Fitting a minibinder to an exposed hydrophobic helix

How can a small protein cover a greasy helix while satisfying the polar groups around it? That is the problem at this site on the putative auto-transporter adhesin head GIN domain-containing protein, where tryptophan, leucine and phenylalanine side chains lie beside loops and charged strands. All structures and binding outcomes here are computed predictions, not measurements.

Target: MARKEYDFSGFTEVEARNALKVEIRRADTYSIAVEADEEVLNDIKLTVAAGRLTARLEARWGHLGLLFKGSPTPKVLIAMPSLQAVEFAAASRGEITGFAGGGLFKVELAGASKLSGDVACGTLEIMAGAASHVELTGKADSAAVELSGASNANLEKMSLGDAKVKLGGASTATLNLTGKLDADVTGASSLRWLGTPEMGNIKITGASSFSRK

Starting binder: MKLKILSVKKIPEEEAEPETPFGFVFQYIFELDNGQKVWVFRKIDEPLTPDNFGLAFEDENGKLKSEEENEDYSEEDIKEIKKLIKEWIKEN

Here is the predicted structure of the unmutated complex.
């Protein structure tokens, strides 16, 4: 196991793809490191462009030995002052902690990716597909949640104002809100809710369900 | 060695391992007529093709072993198993 540190700054967005574990915490200064087996460390590429840090594993057949000897999954450790967006793809997963800056927070997950943690923001936007999973605690003034494939969003422990929800495929969402709820739930999807929402436009079609938790 | 495919199970994306170690995705489980289960996988950024796949051998305890770790098959036997699986992939 080895560690590589990066002298990057000036980004507010984090993208990860190809089987990476990412830990993102709020701090006053930037700190970026990768922890991985020496045989794969140089195949984990980090770049910063247009305010976004991108971390990607370049998978090689030569990495098979690491798989079969049970080497730990590579991990990217990020500390940053402000987080505006995360994008995880291709079986990447992450945890965020301590962000409470307000404003827009955007989450985009695909390819069996996962995001967990806590955040306080003004507007929360979640797009998750291809069997991805979101579990967040904290609060947002409003949320827009779009799920497809067999994706799941658990926001039960997140205090929301208004919410707009679009579920398709076999997706599941659980929300906790006090403002207006608009929902379009299709396919074999399930929307469950807590709190005291004012029901707006509710459209439930297919083999879908809509109920208080 | 003359082996035949008894069955093939496709691993659904929603049941895929949440942690994809080092960017490999298991996609099929083949069962051969000698009882051997062979797991077929791809690199996460590339499609599974007849010319681009990996395989792992399941032992009696369910542990997956690489081609190099496998002591039950000769190098020629492994080439024959790869050819059998390659032809299946071409047709499916």
């Amino acid at each position: 196991m080895a560690r590589k540190e990066y002298d990057f700054s000036g980004f507010t967005e984090v993208e990860a793809r190809n089987a990476l574990k990412v830990e993102i915490r709020r701090a006053d200064t930037y700190s970026i490191a990768v922890e991985a087996d020496e045989e794969v460390l140089n195949d984990i590429k980090l770049t910063v462009a247009a305010g976004r840090l991108t971390a990607r594993l370049e998978a090689r057949w030569g990495h098979l030995g690491l798989l079969f000897k049970g080497s730990p999954t590579p991990k990217v450790l990020i500390a940053m002052p402000s987080l505006q967006a995360v994008e995880f793809a291709a079986a990447s997963r992450g945890e965020i902690t301590g962000f409470a800056g307000g404003g827009l927070f955007k989450v985009e997950l695909a390819g069996a990716s996962k995001l967990s943690g806590d955040v306080a923001c003004g507007t929360l936007e979640i797009m998750a597909g291809a069997a991805s999973h979101v579990e967040l605690t904290g609060k947002a003034d409003s949320a827009a949640v779009e799920l497809s494939g067999a994706s799941n969003a658990n926001l039960e422990k997140m205090s929301l104002g208004d919410a707009k929800v679009k579920l398709g495929g076999a997706s599941t969402a659980t929300l906790n809100l006090t403002g207006k709820l608009d929902a379009d739930v299709t396919g074999a999807s399930s929307l469950r809710w807590l709190g005291t929402p004012e029901m707006g436009n509710i459209k439930i079609t297919g083999a879908s369900s809509f109920s208080r938790k | 060695m003359k082996l035949k495919i008894l069955s093939v199970k496709k691993i659904p994306e929603e049941e895929a391992e949440p942690e994809t170690p080092f960017g490999f995705v298991f996609q099929y489980i083949f069962e051969l007529d000698n009882g051997q289960k062979v797991w077929v996988f791809r690199k996460i950024d590339e499609p599974l093709t007849p010319d681009n796949f990996g395989l792992a051998f399941e032992d009696e305890n369910g542990k997956l072993k690489s081609e190099e770790e496998n002591e039950d098959y000769s190098e020629e036997d492994i080439k024959e198993i790869k050819k059998l699986i390659k032809e299946w992939i071409k047709e499916n």

Each variant makes replacements in the binder, working from the best design so far.

1. Problem: Binder Asp77, in the second helix, has no steady target contact. Weaker or stronger with p.Asp77Glu? Solution: Neither, by prediction. Glutamate also makes no steady contact, which probably explains the tie. Asp77 stays.

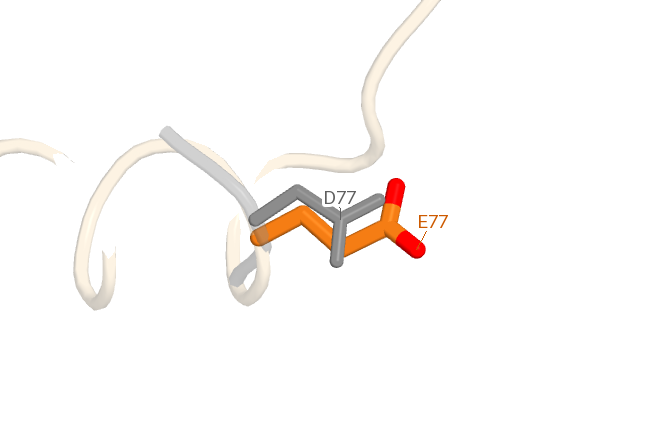
The p.Asp77Glu site, old side chain gray and new orange; target residues, blue in close-ups, are too distant to appear. Only one of the repeated predictions is pictured each time, with dashes for its possible hydrogen bonds; the text goes by what most predictions agree on, which may be fewer bonds.

2. Problem: Binder loop residue Pro21 touches target Leu67, while strand residue Phe24 covers target Trp61, His63, Leu64 and Leu67. Do p.Pro21Ala and p.Phe24Val make the binder less effective? Solution: Yes, it is predicted to bind less effectively. No reliable pose emerges; the smaller side chains may cover the helix poorly.

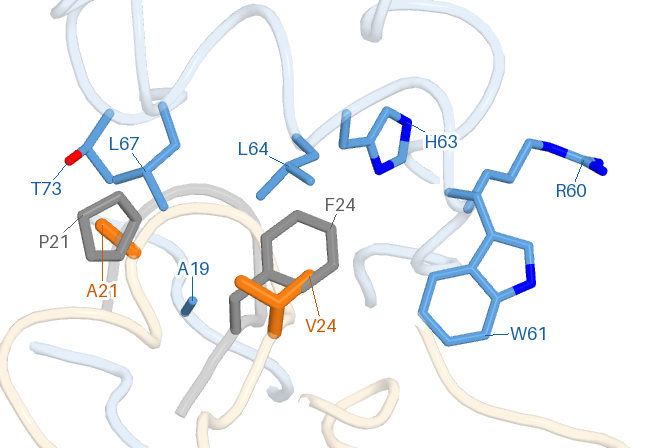
Replacements p.Pro21Ala and p.Phe24Val with target Trp61, His63, Leu64 and Leu67.

3. Problem: Binder strand residues Ala56 and Lys65 respectively rest on and graze target Phe68. Predict how p.Ala56Thr with p.Lys65Leu affects complex formation. Solution: It is predicted to be disfavoured. The pose is uncertain, though branched threonine might crowd the target's ring.

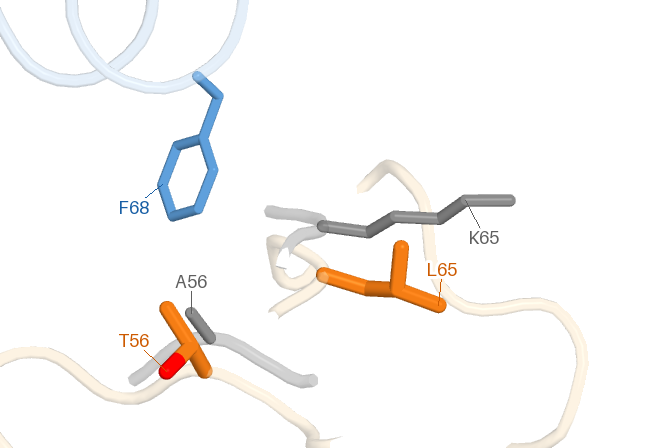
Replacements p.Ala56Thr and p.Lys65Leu with target Phe68.

4. Problem: Binder Glu19, in the first helix, forms salt bridges with target Lys21 and Arg93 and hydrogen-bonds to Thr73; binder Phe24 covers the target helix. Do p.Glu19Leu and p.Phe24Pro impair binding? Solution: Yes, predicted binding is severely impaired. New contacts cannot be assigned, but leucine cannot pair charges and proline may distort the strand.

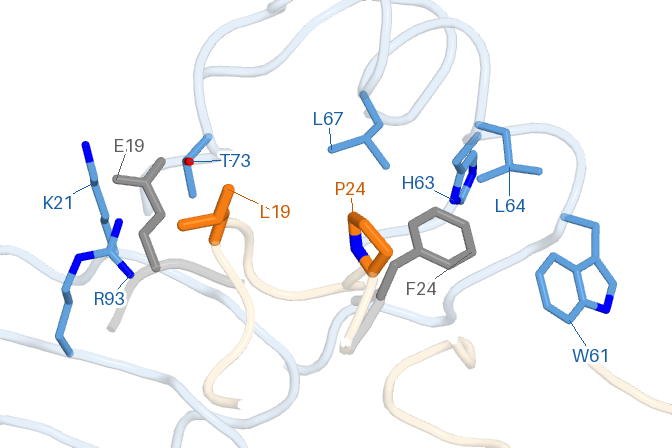
Replacements p.Glu19Leu and p.Phe24Pro with target Lys21, Trp61 and Arg93.

5. Problem: Binder strand residue Lys43 hydrogen-bonds to the target's Ala59 backbone and lies along Arg60 and Trp61; binder loop residue Glu69 grazes target Phe68. What consequence do p.Lys43Ser and p.Glu69Met have? Solution: Predicted binding becomes weaker. No dependable pose results, but serine plausibly lacks lysine's reach.

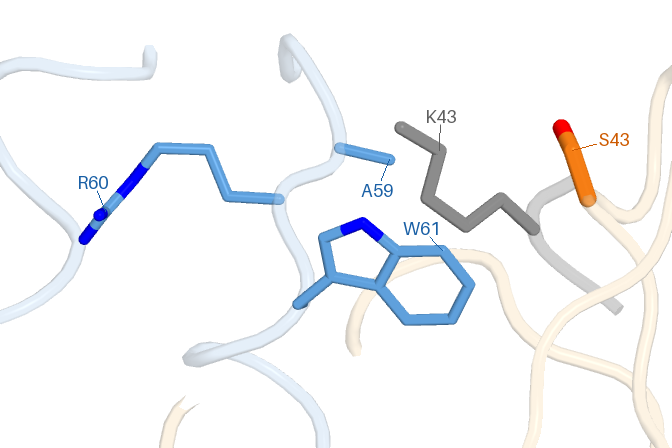
Replacement p.Lys43Ser with target Ala59, Arg60 and Trp61.

6. Problem: Binder Pro21 and Phe24 both touch target Leu67. Should the variant with p.Pro21Ala and p.Phe24Gly bind worse than the best design so far? Solution: Yes, it is predicted to bind far worse. The pose is unresolved. Valine fared less badly alongside the same Ala21, suggesting that position 24 needs a side chain for packing or strand stability.

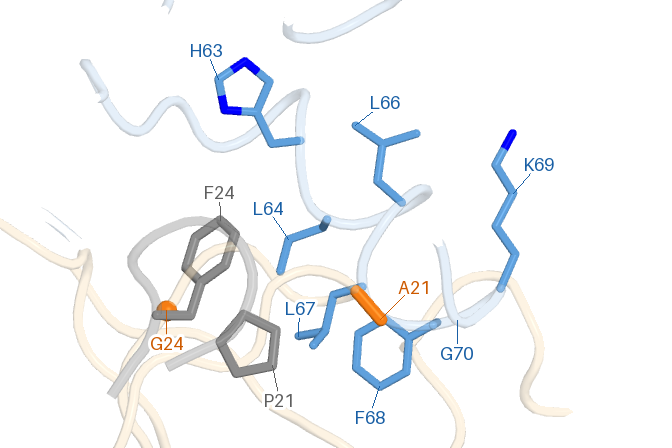
Replacements p.Pro21Ala and p.Phe24Gly with target His63, Leu64 and Leu67.

7. Problem: Binder Phe24 spans the target helix from Trp61 to Leu67. Weaker or stronger with p.Phe24Leu? Solution: Stronger, by prediction, and it is carried forward. Leucine keeps target Trp61, His63 and Leu64 but releases Leu67. Binder Phe22 now reaches target His63, and binder Leu64 meets target Phe68, although some other contacts lapse. A smaller hydrophobic group may let its neighbours settle better.

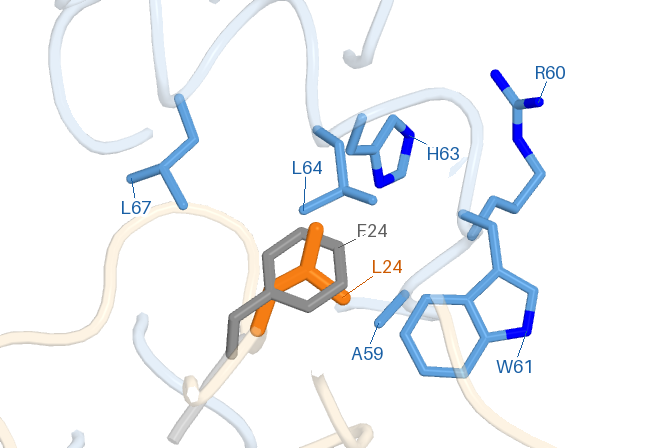
Replacement p.Phe24Leu with target Trp61, His63, Leu64 and Leu67.

8. Problem: In a binder loop, Thr20 brushes target Ala19 and Ala91, while Phe22 nestles among target Val40, His63, Leu66, Leu67, Ser71 and Pro74. Do p.Thr20Ile and p.Phe22Tyr make the binder less effective? Solution: Yes, less effective in the prediction. Isoleucine meets target Ala91, and tyrosine hydrogen-bonds to the target's Ser71 backbone but leaves Val40. Binder Leu24 loses target Trp61, and binder Lys43 its hydrogen bond, so the losses may outweigh the gains.

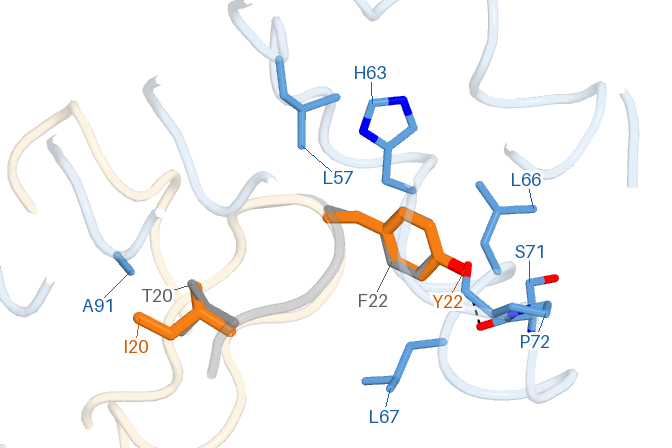
Replacements p.Thr20Ile and p.Phe22Tyr with target His63, Ser71 and Ala91.

9. Problem: Binder Phe22 fills that pocket, and strand residue Leu55 skims target Leu64. Predict how p.Phe22Val with p.Leu55Gln affects complex formation. Solution: It is predicted to be strongly disfavoured. No trustworthy pose emerges; valine may underfill the pocket, and polar glutamine may unsettle the binder's sheet.

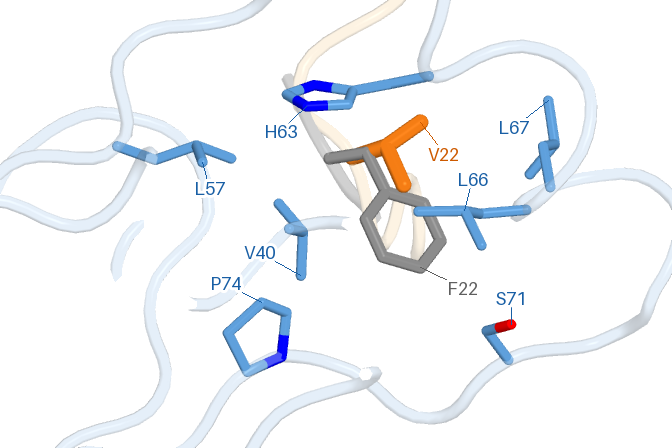
Replacement p.Phe22Val with target Val40, Leu66, Leu67 and Pro74.

10. Problem: Binder Phe22 occupies the pocket, and binder Ala56 touches target Phe68. Do p.Phe22Tyr and p.Ala56Gly impair binding? Solution: No, predicted binding improves, and both are kept. Tyrosine retains target Val40 and hydrogen-bonds to the target backbone at Ser71 and Pro72. Glycine only grazes target Phe68, which binder Ser66 regains. The hydroxyl plausibly suits the pocket's polar rim, but tyrosine lost alongside Ile20, so context matters and neither replacement earns sole credit.

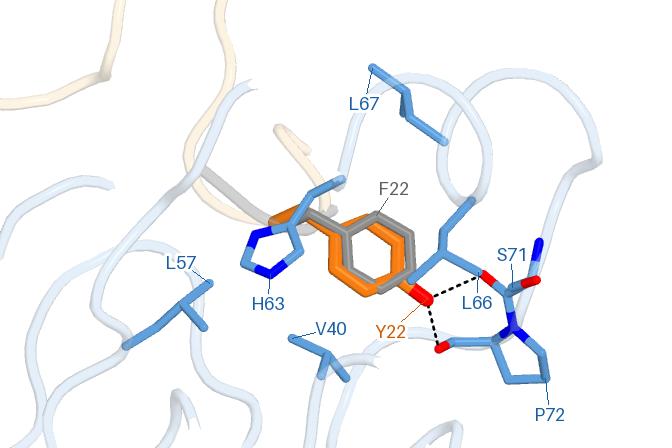
Replacement p.Phe22Tyr with target Val40, Ser71 and Pro72.

11. Problem: Binder Leu24 lies against the target helix, and loop residue Asn52 hydrogen-bonds to target Trp61. What consequence do p.Leu24Gly and p.Asn52Phe have? Solution: Predicted binding becomes much weaker. The pose is unclear, but glycine offers no side chain and phenylalanine no polar group, probably leaving the tryptophan poorly held.

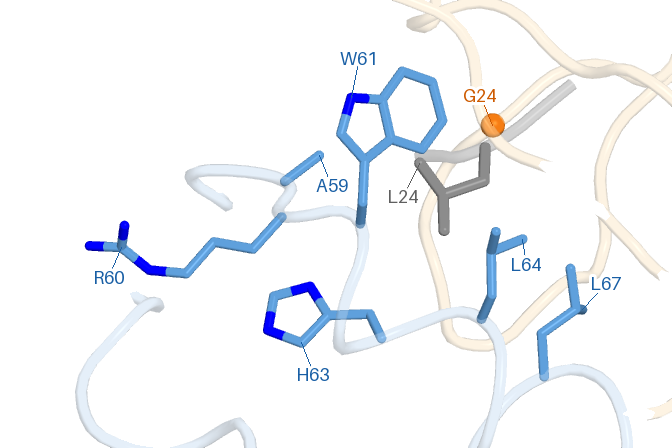
Replacement p.Leu24Gly with target Trp61, His63 and Leu64.

12. Problem: Binder Lys43 and Asn52 both contact target Trp61. Should the variant with p.Lys43Tyr and p.Asn52Val bind worse? Solution: Yes, it is expected to bind far worse. Without a reliable pose, lost hydrogen bonds and crowding by tyrosine are only possible explanations.

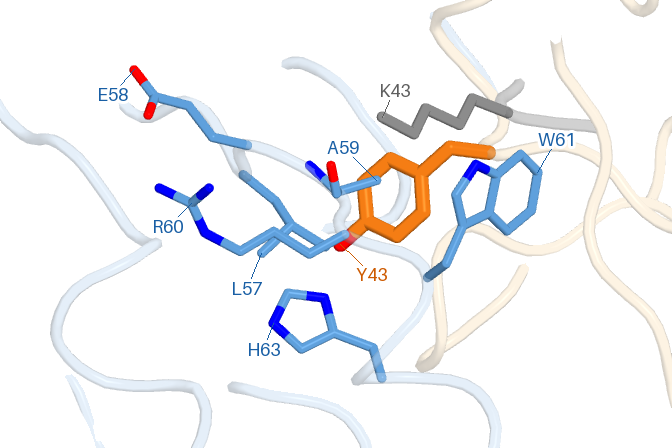
Replacement p.Lys43Tyr with target Ala59, Arg60 and Trp61.

13. Problem: In the binder's loops, Phe53 brushes target Trp61 and Ser66 touches target Phe68. Weaker or stronger with p.Phe53Leu and p.Ser66Gln? Solution: Weaker, as modelled. Leucine still brushes the tryptophan, glutamine adds target Leu64, and binder Glu19 loses packing against target Arg93. These contacts do not clearly explain the decline.

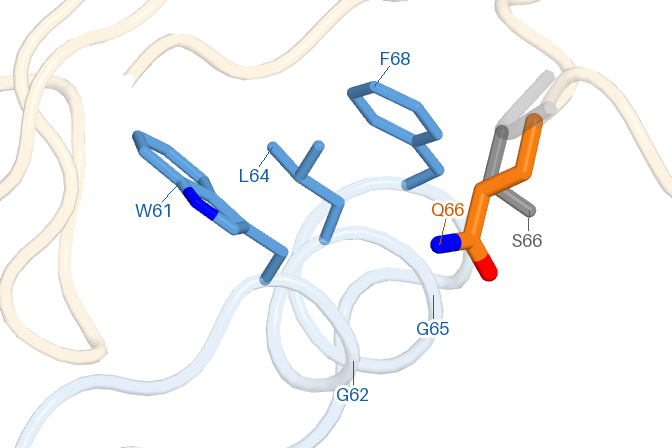
Replacement p.Ser66Gln with target Leu64 and Phe68.

14. Problem: Binder Tyr22 fills the pocket and bonds to its rim. Does p.Tyr22Gln make the binder less effective? Solution: Yes, it is predicted to be far less effective. Glutamine keeps target His63, Leu66 and Leu67 and forms new hydrogen bonds, but loses target Val40, Ser71, Pro72 and Pro74. Polar bonds apparently cannot substitute for a buried ring.

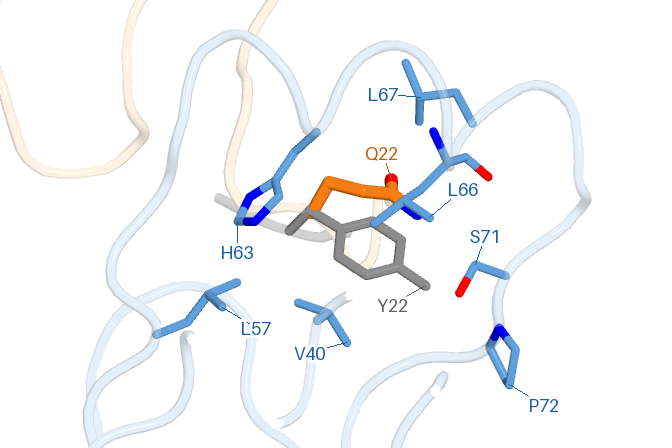
Replacement p.Tyr22Gln with target Val40, His63 and Leu66.

15. Problem: On the binder's strands, Leu55 skims target Leu64 and Phe68, and binder Leu64 rests on that same ring. Predict how p.Leu55Met with p.Leu64Val affects complex formation. Solution: It is predicted to be essentially unaffected. Both positions keep their contacts, probably because they remain hydrophobic. Neither replacement is kept.

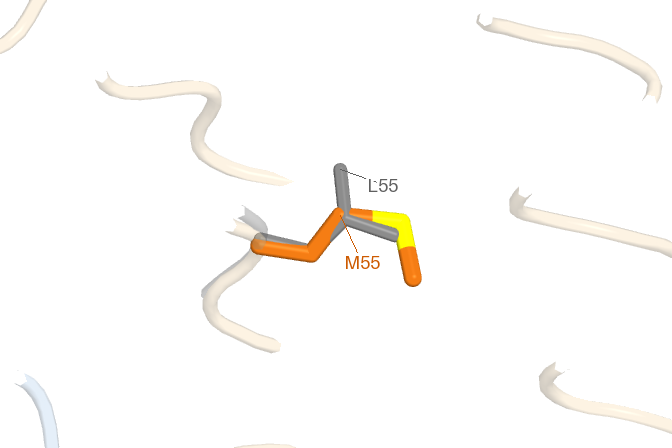
Replacement p.Leu55Met, with no target residue near enough to draw.

16. Problem: Binder Glu17, in the first helix, has no steady target contact, while binder Pro21 touches target Leu67. Do p.Glu17Leu and p.Pro21Gln impair binding? Solution: No, computed binding improves, and both are carried forward. Leucine grazes target Ala91 and Ala112, and glutamine keeps target Leu67, while binder Lys43 loses its hydrogen bond. The contacts leave this gain unexplained.

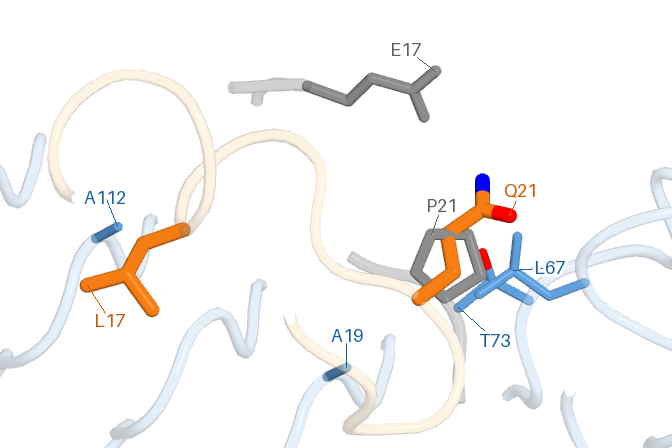
Replacements p.Glu17Leu and p.Pro21Gln with target Leu67 and Ala112.

17. Problem: Binder Leu24 touches target Trp61, His63 and Leu64. What consequence does p.Leu24Phe have? Solution: Predicted binding becomes weaker, so leucine stays. The ring adds target Ala59, Arg60 and Leu67, but binder Tyr22 loses its packing against target His63 and its bond to target Ser71. Extra bulk may displace this neighbour.

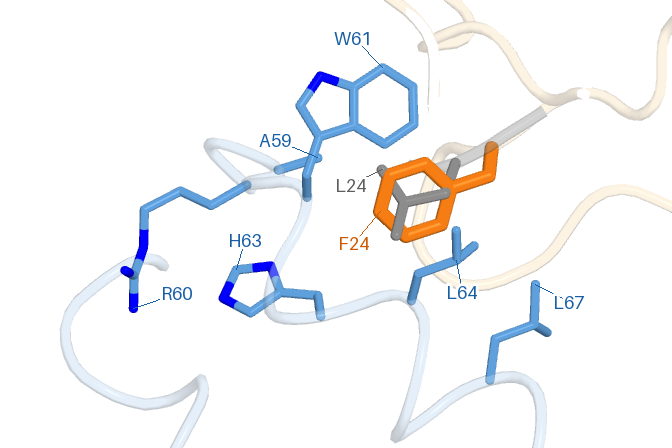
Replacement p.Leu24Phe with target Ala59, Arg60, Trp61 and His63.

The best design overall is variant 16, which carries p.Glu17Leu, p.Pro21Gln, p.Phe22Tyr, p.Phe24Leu and p.Ala56Gly. It is predicted to bind far better than the start, with a confidently modelled interface.

Final binder: MKLKILSVKKIPEEEALPETQYGLVFQYIFELDNGQKVWVFRKIDEPLTPDNFGLGFEDENGKLKSEEENEDYSEEDIKEIKKLIKEWIKEN

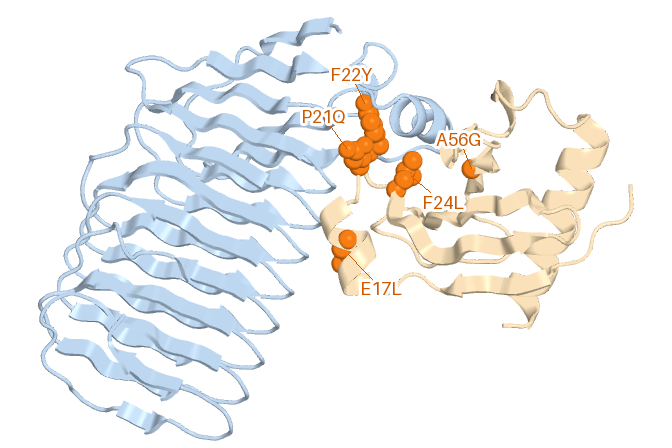
The final complex, target pale blue and binder pale orange, with side chains that differ from the start as orange spheres.

The predictions favour an interface centred on binder positions 22 and 24. Position 22 suits an aromatic ring among target Val40, Leu66, Leu67 and Pro74, with tyrosine able to bond to the nearby backbone. Position 24 suits a medium-sized hydrophobic side chain: leucine beats phenylalanine in both direct comparisons, despite touching less of the target.

Around this centre, the favoured design holds target Trp61 with the binder's long Lys43 and polar Asn52, and target Phe68 with binder Phe41, Leu64 and Ser66. At the polar edge, binder Asp45 pairs with target Asn18 and Arg56.

The predictions disfavour glutamine at binder position 22. With less certainty, because the replacements come in pairs, they also disfavour valine there, glycine, valine or proline at 24, threonine at 56, and giving up Lys43 or Asn52.